# Substitutions in an antibody Fv against a DUF5615 domain-containing protein

The target was a DUF5615 domain-containing protein from Planctomycetota.

Target sequence (residues unprefixed): MRTVIRFHLDENMPKAVAEGLRLRGRDVTTTNEVGLLGASDPEQLSFAHKNGRVIVTQDDDLLTLAAEGSEHSGIVFWTAKRAMGQLIKELDALCYELSAKDMLGQIRFL

Starting Fv (heavy chain H: and light chain L:, each numbered sequentially): VH: QVQLVQSGAEMKKPGASVKVSCKASGYIFEDHLMHWVRQAPGQGLEWMGWIYPGIGIPNYAQKFQDWVTMTRDTSINTAYMELRLRSDDTAVYYCARAQGRLAFYTIFDWGQGTLVTVSS VL: DIQMTQSPSFLSASVGDRVTITCRASQGVSSFLAWYQQKPGKAPKLLIYAASKLQRGVPSRFGGSGSGTEFTLTISSLQPEDFATYYCQQIFRDPYTFGPGTKVEIK

Co-folded model of the target and the binder:
């Protein structure tokens, strides 16, 4: 059974990214909405993983945690060099091409 | 057009290190993963790792984790692969650029290769 | 690690023949598979990405198919310039492993 990718956006992500994904019918949580403002990077990563969500971030400390062995359900790192609309389109495309299972342990850059 | 121009051939002894350079042009260097791939004489291709030049974060194949260092200098659009050599590390070493798309890390462009010969 | 195999290891065929090369992954890689051509003394060249998409500038006689664990590269009408070694690569999960290669000779 193919499980559709769901996202968690950390506090550094613009609100418009969550809004754009939701307009496309994607399941998204944000740090603010789930009461994780002020939570540590390990807590953010653990929340996303426990809920089977791909975390979208601009914070390279999450990449360091993953390199050190922390489990995750997928990380998308946005450099902000690509336009926000392009990020939204690529995240949406990812859902058509991969399942949530395919994203386990994956790190992707945009 | 995209070009990846690598440093010249090297002859080394076991225990020495080699640092291969790969100068990129024709695209935004910081935006695309750079793979390193090697090929022993008469053998197939072996993936060594990649670096994301935008923030300088490498990802190494476990086999090379303790032996390789991948770096870059964004001021001159150049990636580097440094390897502490063993006698079986004779190979052609390639840098290779991926397209910067979330779903695809496919290698689109390859450098010309750098032969590193290890002899005692 | 995901093991990649290719068959055959070696083939000899005539100009105009249809050639099929098979690549198998030990685990599912979705459509995250590429095919490369390498001629002696040269760097590899991308032919097919995303299992089936033809790279710009690659002749239309090349085609790719498959998903999951089994993939094929087809050359519909072999030409003299197609003498090369062909590699598949999975780009699904690190290490991003290559198949061992298929060497194609023209009779």

All structures and outcomes were computed rather than measured, with predicted complexes assessed at their interfaces.

## Step 1

The first variant had arginine in place of H:Tyr52, glutamine in place of H:Tyr105 and threonine in place of L:Arg93. H:Tyr52 had rested against Thr79 and Phe109, H:Tyr105 had touched Arg108 and hydrogen-bonded to the Ile107 and Phe109 backbone, and L:Arg93 had bonded to the Leu104 backbone.

Predicted affinity was much lower, and the starting design remained the running best. The complex could not be modelled reliably, possibly because two aromatic contacts around Phe109 were removed together.

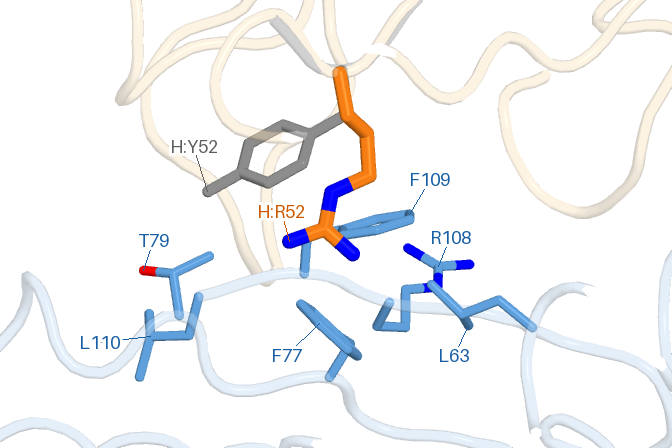
Arginine in place of H:Tyr52, overlaid on the earlier pose near Thr79 and Phe109, with the old side chain gray, the new one orange and target residues blue. Each close-up shows one of several predicted models, with close polar atoms joined by dashes; the discussion ignores those that don't recur across predictions.

## Step 2

CDR-H3 received glycine in place of H:Leu102 and isoleucine in place of H:Ala103. The leucine had contacted Val76, Glu90, Leu91 and Arg108 through Leu110, and both residues had made backbone hydrogen bonds to Arg108.

The pair greatly outperformed the start in silico and became the running best. The binder shifted, leaving H:Gly102 grazing Glu90 and Leu110 while H:Ile103 lay against Glu90, Ala93, Leu94 and Glu97. Removing the leucine may have let the branched, hydrophobic isoleucine settle onto this helix, although neither substitution was tested alone.

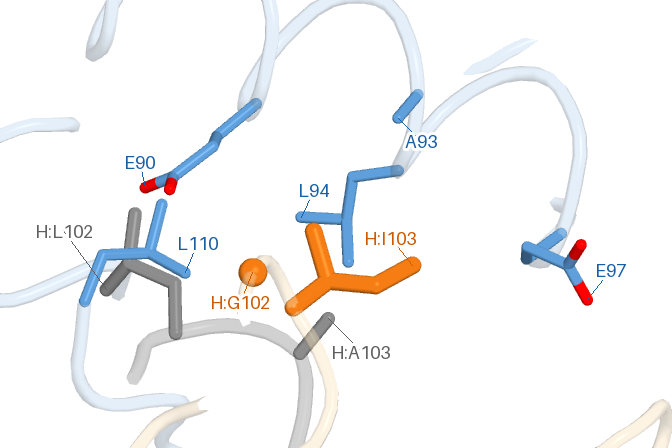
Glycine in place of H:Leu102 and isoleucine in place of H:Ala103 near Glu90 and Leu94, with the old binder overlaid on the new pose.

## Step 3

This step combined phenylalanine in place of H:Leu33, glycine in place of L:Ser31, asparagine in place of L:Phe32 and tyrosine in place of L:Phe92. H:Leu33 had contacted Phe109 and L:Ser31 had grazed Glu97. Between them, the phenylalanines had covered Glu97, Leu98 and Asp102.

The predicted effect was strongly negative, and no dependable binding mode emerged. Lost hydrophobic cover over Leu98 or crowding at Phe109 may have contributed.

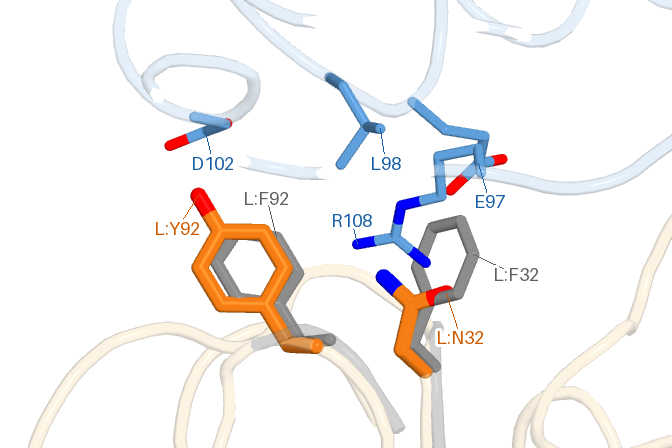
Tyrosine in place of L:Phe92 and asparagine in place of L:Phe32, overlaid on the earlier pose near Leu98 and Asp102.

## Step 4

Next came arginine in place of H:Gly100, leucine in place of H:Ile107 and valine in place of L:Phe92. Only the phenylalanine had made steady contacts, touching Leu98 and Asp102 and forming a backbone hydrogen bond to Arg108.

Predicted affinity was much higher, and all three substitutions entered the running best. H:Arg100 formed a salt bridge with Glu90 and lay against Leu110 and Arg82, despite the latter's like charge. L:Val92 preserved the earlier contacts and H:Leu107 made no lasting ones, so the arginine was the likeliest contributor, though it was not isolated.

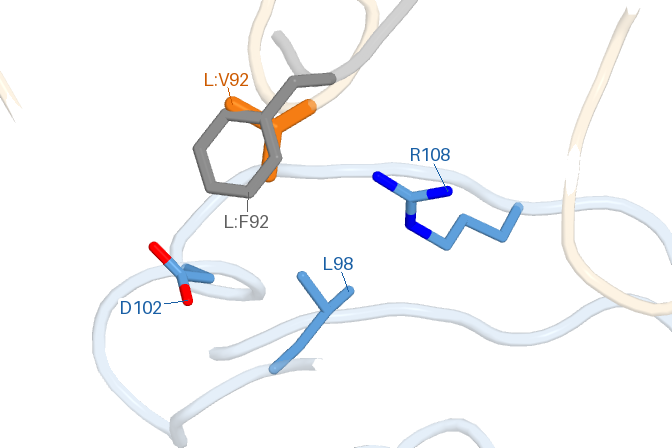
Valine in place of L:Phe92, with Leu98, Asp102 and Arg108.

## Step 5

The variant carried threonine in place of H:Ile28, leucine in place of H:Gly102 and valine in place of L:Ile91. H:Ile28 had lacked steady contacts, the glycine had skimmed Arg82, Glu90 and Leu110, and L:Ile91 had brushed Arg108.

It was expected to be a far weaker binder and could not be placed with confidence. The restored leucine may have been too bulky for the shifted CDR-H3.

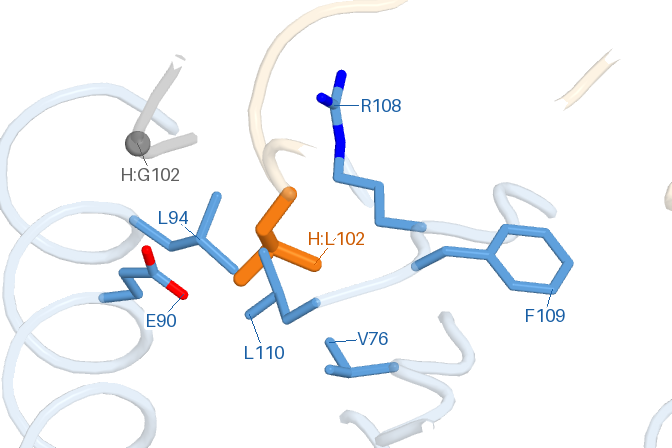
Leucine in place of H:Gly102, overlaid on the earlier pose near Glu90, Leu94 and Leu110.

## Step 6

Tyrosine in place of H:Asp31 accompanied arginine in place of H:Tyr52 and proline in place of L:Tyr96. The original residues had, respectively, formed a salt bridge with Lys81, contacted Phe109, and grazed Gln106 and Ile107.

The combination was predicted to be highly deleterious. As in step 1, a variant containing H:Arg52 gave no reliable complex, suggesting that arginine suited the hydrophobic surface around Phe109 poorly. Proline may also have distorted CDR-L3.

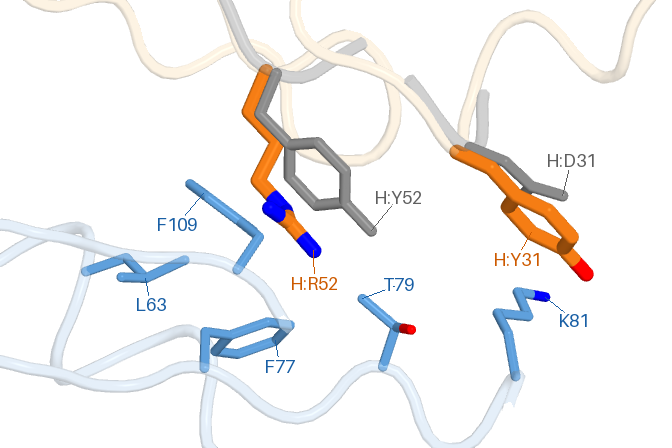
Arginine in place of H:Tyr52 and tyrosine in place of H:Asp31, overlaid on the earlier pose near Lys81 and Phe109.

## Step 7

The substitutions were leucine in place of H:Trp50, tyrosine in place of H:Phe104 and leucine in place of L:Val92. The tryptophan had covered Ile107 and Phe109, the phenylalanine had touched Glu97, and the valine had contacted Leu98, Asp102 and Arg108.

This variant underperformed the running best in silico. H:Tyr104 hydrogen-bonded to Glu97 and L:Leu92 kept the valine's contacts, but H:Leu50 no longer engaged the target steadily. Losing the broad indole surface probably outweighed the added bond.

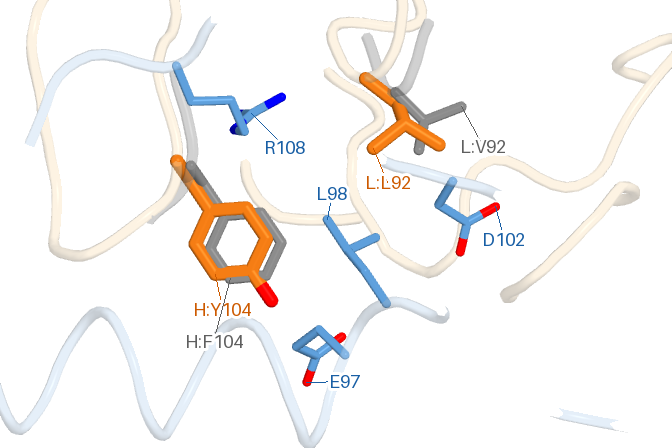
Leucine in place of L:Val92 and tyrosine in place of H:Phe104, with Glu97, Leu98 and Asp102.

## Step 8

Glutamate in place of H:Ile103 was paired with isoleucine in place of L:Phe32. H:Ile103 had lain along Glu90, Ala93, Leu94 and Glu97, and L:Phe32 against Glu97, Leu98 and Arg108.

Predicted affinity was far lower, with no trustworthy model of the complex. A carboxylate between Glu90 and Glu97 would probably be repelled, although removal of the light-chain ring could also have mattered.

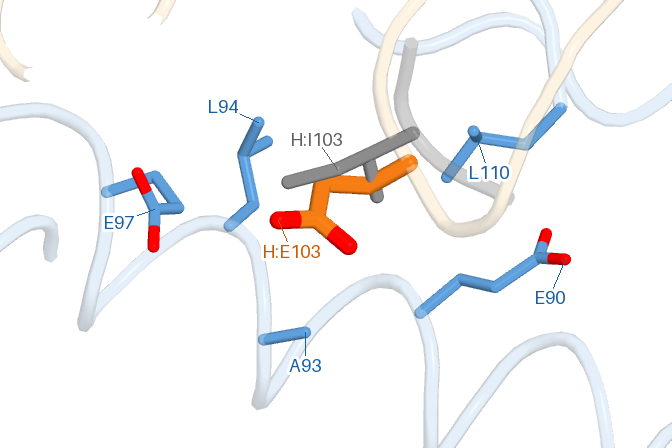
Glutamate in place of H:Ile103, with Glu90, Ala93, Leu94 and Glu97.

## Step 9

This step put tyrosine in place of both H:Asp31 and L:Arg93. They had formed salt bridges with Lys81 and Asp102, respectively, and the arginine had also touched Gln106.

The predicted effect was negative. H:Tyr31 rested against Lys81 and L:Tyr93 hydrogen-bonded to Asp102, while H:Trp50 lost contact with Ile107. The neutral rings may have compensated poorly for the charge pairs, or their bulk may have disturbed neighbouring contacts.

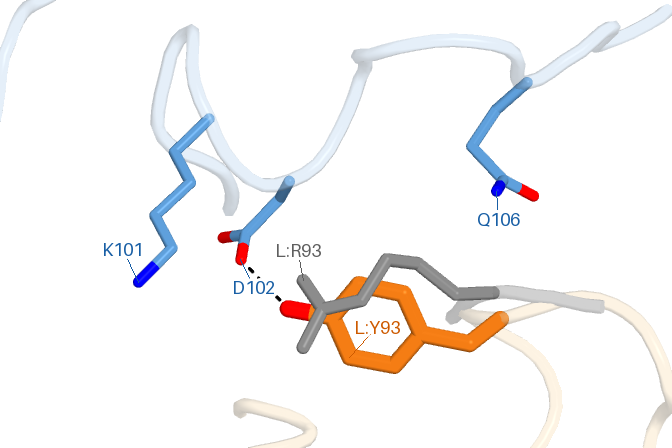
Tyrosine in place of L:Arg93, with Lys101, Asp102 and Gln106.

## Step 10

The heavy chain received valine in place of H:Ile55 and phenylalanine in place of H:Arg100. The isoleucine had touched Asp60 and Phe77, and the arginine had engaged Arg82, Glu90 and Leu110.

The variant was expected to be a weaker binder. H:Val55 kept only Asp60, while H:Phe100 lay against Arg82 and Phe109. Loss of the Glu90 salt bridge was the most plausible cause.

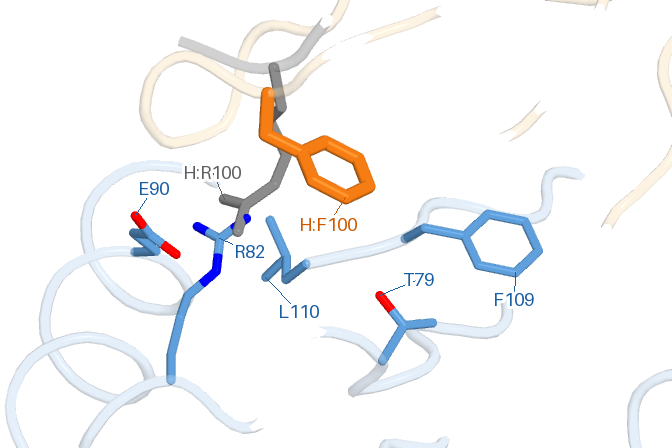
Phenylalanine in place of H:Arg100, with Arg82, Glu90 and Phe109.

## Step 11

Tyrosine in place of H:Phe104 was tested with phenylalanine in place of L:Tyr96. H:Phe104 had contacted Glu97, whereas L:Tyr96 had only brushed Gln106 and Ile107.

The exchange was predicted to be neutral and was not retained. Both new rings made only marginal contact, suggesting that their hydroxyl status mattered little. The salt bridge from H:Asp31 to Lys81 disappeared without an evident net cost.

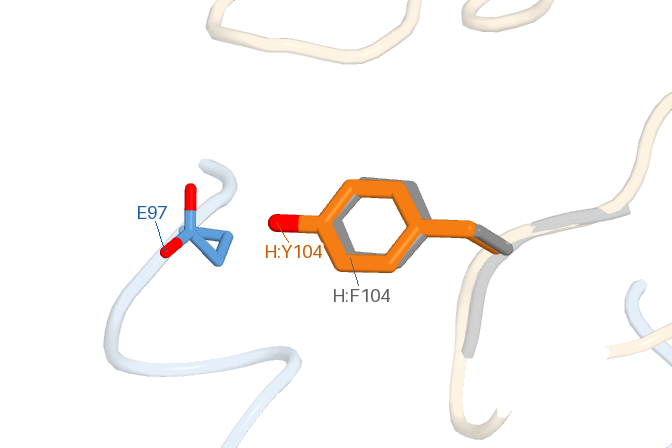
Tyrosine in place of H:Phe104, with Glu97.

## Step 12

This variant had leucine in place of H:Tyr52, aspartate in place of L:Ile91 and histidine in place of L:Arg93. The tyrosine had contacted Phe109, the isoleucine had grazed Arg108, and the arginine had engaged Asp102 and Gln106.

Predicted affinity was lower. H:Leu52 still reached Phe109, L:Asp91 made a backbone hydrogen bond to Arg108, and L:His93 offered Asp102 a hydrogen bond instead of a salt bridge. With most partners preserved, the contacts did not identify a clear cause.

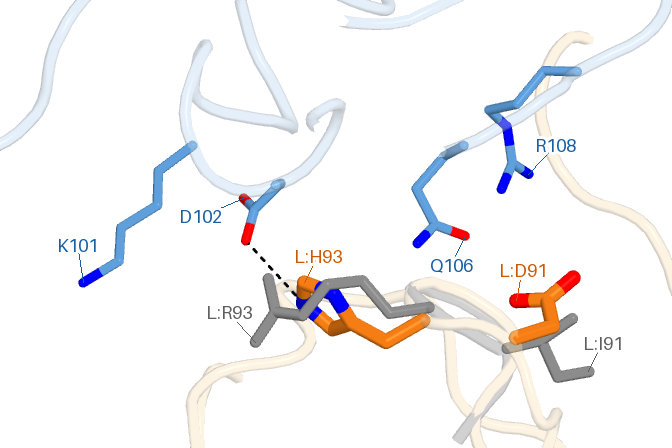
Histidine in place of L:Arg93 and aspartate in place of L:Ile91, with Asp102 and Arg108.

## Step 13

CDR-L3 received aspartate in place of L:Arg93, the salt-bridge partner of Asp102, and threonine in place of L:Asp94, which had made a backbone hydrogen bond to Gln106.

Predicted affinity was essentially unchanged, and the running best stood. L:Asp93 still touched Gln106 but brought a like charge near Asp102, while L:Thr94 added a hydrogen bond to Gln106. Either the effects cancelled or the salt bridge had contributed little.

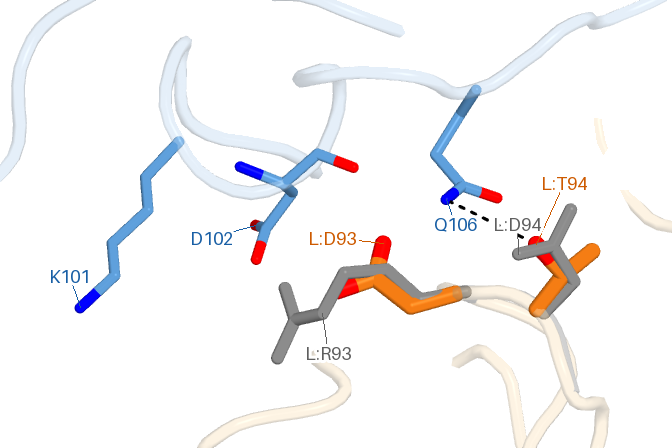
Aspartate in place of L:Arg93 and threonine in place of L:Asp94, with Asp102 and Gln106.

## Step 14

The substitutions were valine in place of H:Pro58, alanine in place of L:Ser31 and asparagine in place of L:Asp94. The proline had skimmed Ala67, the serine had skimmed Glu97, and the aspartate had bonded to Gln106.

The predicted effect was negligible, and none was carried forward. The same contacts persisted, probably because glancing or backbone interactions depended little on the side chain.

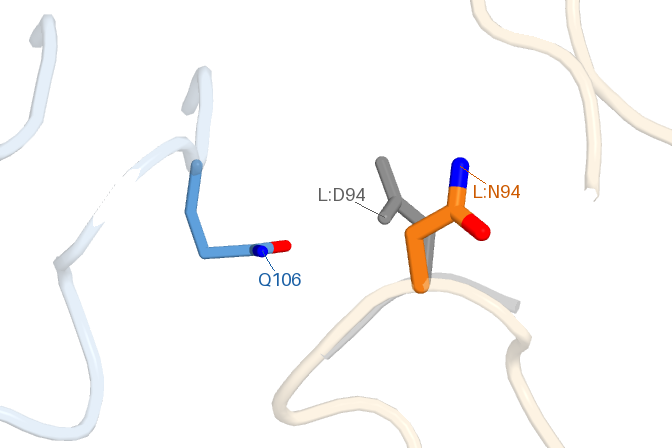
Asparagine in place of L:Asp94, with Gln106.

## Step 15

This step combined isoleucine in place of H:Arg100, asparagine in place of H:Gly102, valine in place of L:Ile91 and alanine in place of L:Val92. The heavy-chain pair had faced Arg82, Glu90 and Leu110. Both light-chain residues had reached Arg108, with L:Val92 also touching Leu98 and Asp102.

The variant underperformed by a wide margin in silico. H:Ile100 contacted Phe109 but could not pair with Glu90, and H:Asn102 gained nothing. L:Val91 and L:Ala92 made backbone bonds to Arg108, but the alanine fell short of Leu98 and Asp102. The lost salt bridge and packing probably both contributed.

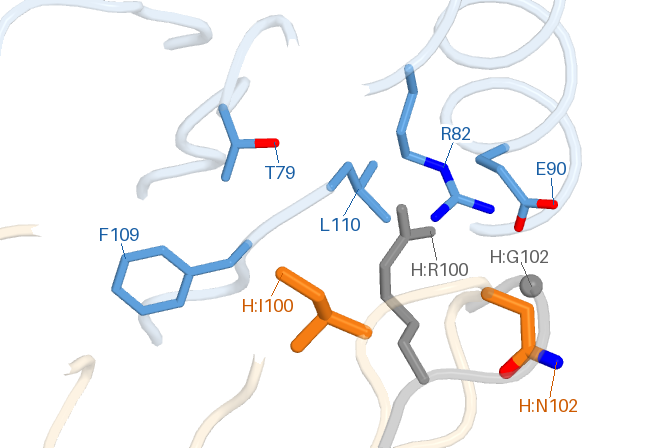
Isoleucine in place of H:Arg100 and asparagine in place of H:Gly102, with Arg82, Glu90 and Leu110.

## Step 16

CDR-L1 received threonine in place of L:Ser30, which had hydrogen-bonded to the backbone and side chain of Glu97, and asparagine in place of L:Ser31, which had grazed that glutamate.

The pair performed on a par with the running best in silico and was set aside. L:Thr30 leaned against Leu98, L:Asn31 bonded to Glu97, and L:Phe32 lost its Glu97 contact, apparently an even trade.

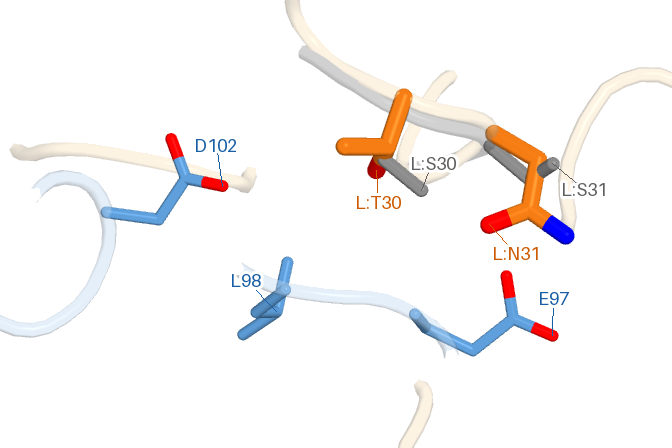
Threonine in place of L:Ser30 and asparagine in place of L:Ser31, with Glu97 and Leu98.

## Step 17

Valine in place of both H:Ile55 and H:Ile57 was combined with lysine in place of L:Ser31 and threonine in place of L:Asp94. H:Ile55 had contacted Asp60 and Phe77, and H:Ile57 had touched Leu63 and Thr64. The serine had brushed Glu97, and the aspartate had bonded to Gln106.

The set was predicted to be beneficial and became the running best. The valines retained Asp60, Leu63 and Thr64, and perhaps made room for H:Tyr52, which now reached Leu63 and Phe77. L:Thr94 added a hydrogen bond to Gln106 and L:Ile91 gained a backbone bond to Arg108, whereas L:Lys31 scarcely reached Glu97. No single substitution could be credited.

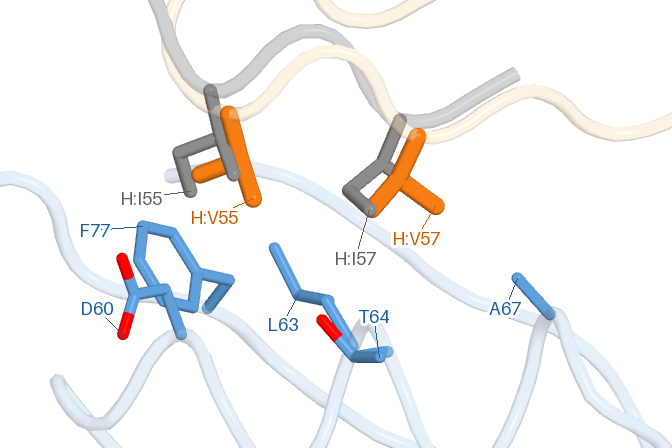
Valine in place of both H:Ile55 and H:Ile57, with Asp60, Leu63, Thr64 and Phe77.

## Step 18

The variant carried proline in place of both H:Tyr105 and L:Gly28, and tyrosine in place of L:Phe32. H:Tyr105 had lain against Phe109 and bonded to its backbone, L:Gly28 had grazed Asp102, and L:Phe32 had covered Glu97, Leu98 and Arg108.

It was expected to be a much weaker binder. H:Pro105 only brushed Arg108, and H:Arg100 lost its Glu90 salt bridge and its packing, suggesting that proline had reshaped CDR-H3. L:Pro28 stayed marginal, and new hydrogen bonds from L:Tyr32 to Glu97 and from H:Gly102 to Phe109 apparently could not compensate.

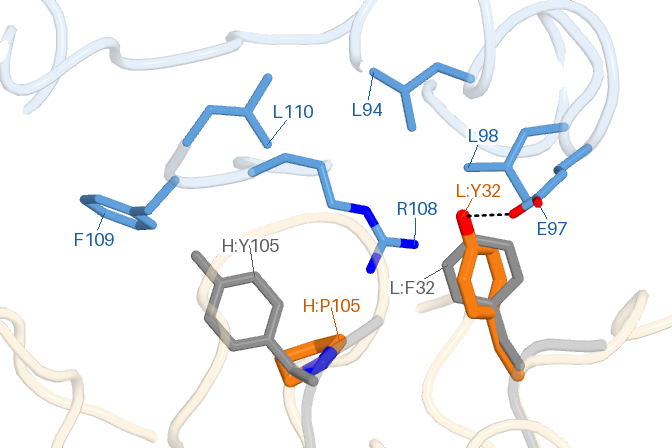
Tyrosine in place of L:Phe32 and proline in place of H:Tyr105, with Glu97, Arg108 and Phe109.

## Final design and target preferences

The best design overall came from step 17 and included the substitutions from steps 2 and 4. Its predicted affinity was much higher than that of the start, and its interface was modelled with confidence.

Final Fv: VH: QVQLVQSGAEMKKPGASVKVSCKASGYIFEDHLMHWVRQAPGQGLEWMGWIYPGVGVPNYAQKFQDWVTMTRDTSINTAYMELRLRSDDTAVYYCARAQRRGIFYTLFDWGQGTLVTVSS VL: DIQMTQSPSFLSASVGDRVTITCRASQGVSKFLAWYQQKPGKAPKLLIYAASKLQRGVPSRFGGSGSGTEFTLTISSLQPEDFATYYCQQIVRTPYTFGPGTKVEIK

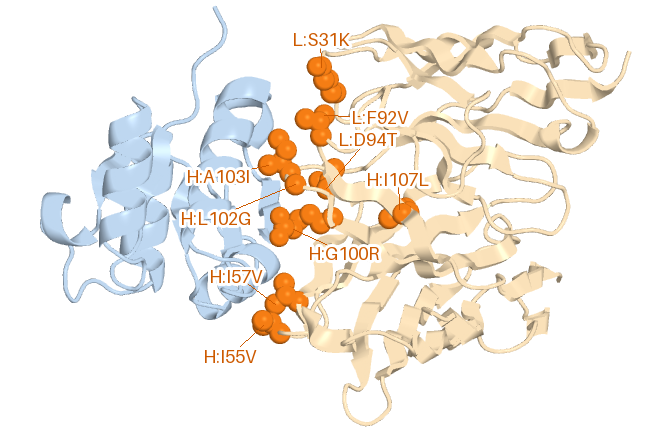
The final complex, with the target pale blue, the binder pale orange and side chains differing from the start as orange spheres.

The predictions favored a CDR-H3 with arginine at H:100 to pair with Glu90, glycine at H:102, and a branched hydrophobic residue at H:103 against the helix around Leu94. They also favored aromatic H:Trp50, H:Tyr52 and H:Tyr105 around Phe109, with compact valines at H:55 and H:57. In the light chain, phenylalanine at L:32 and valine at L:92 covered Leu98, while CDR-L3 hydrogen-bonded to Gln106 and Arg108. L:31 and L:94 tolerated several side chains.

Because substitutions always came in groups, individual preferences remained inferences. The predictions disfavored variants that removed the aromatic rings around Phe109 or at L:32, replaced H:Arg100 with a hydrophobic residue, enlarged H:Gly102, or placed an acid at H:103 between Glu90 and Glu97.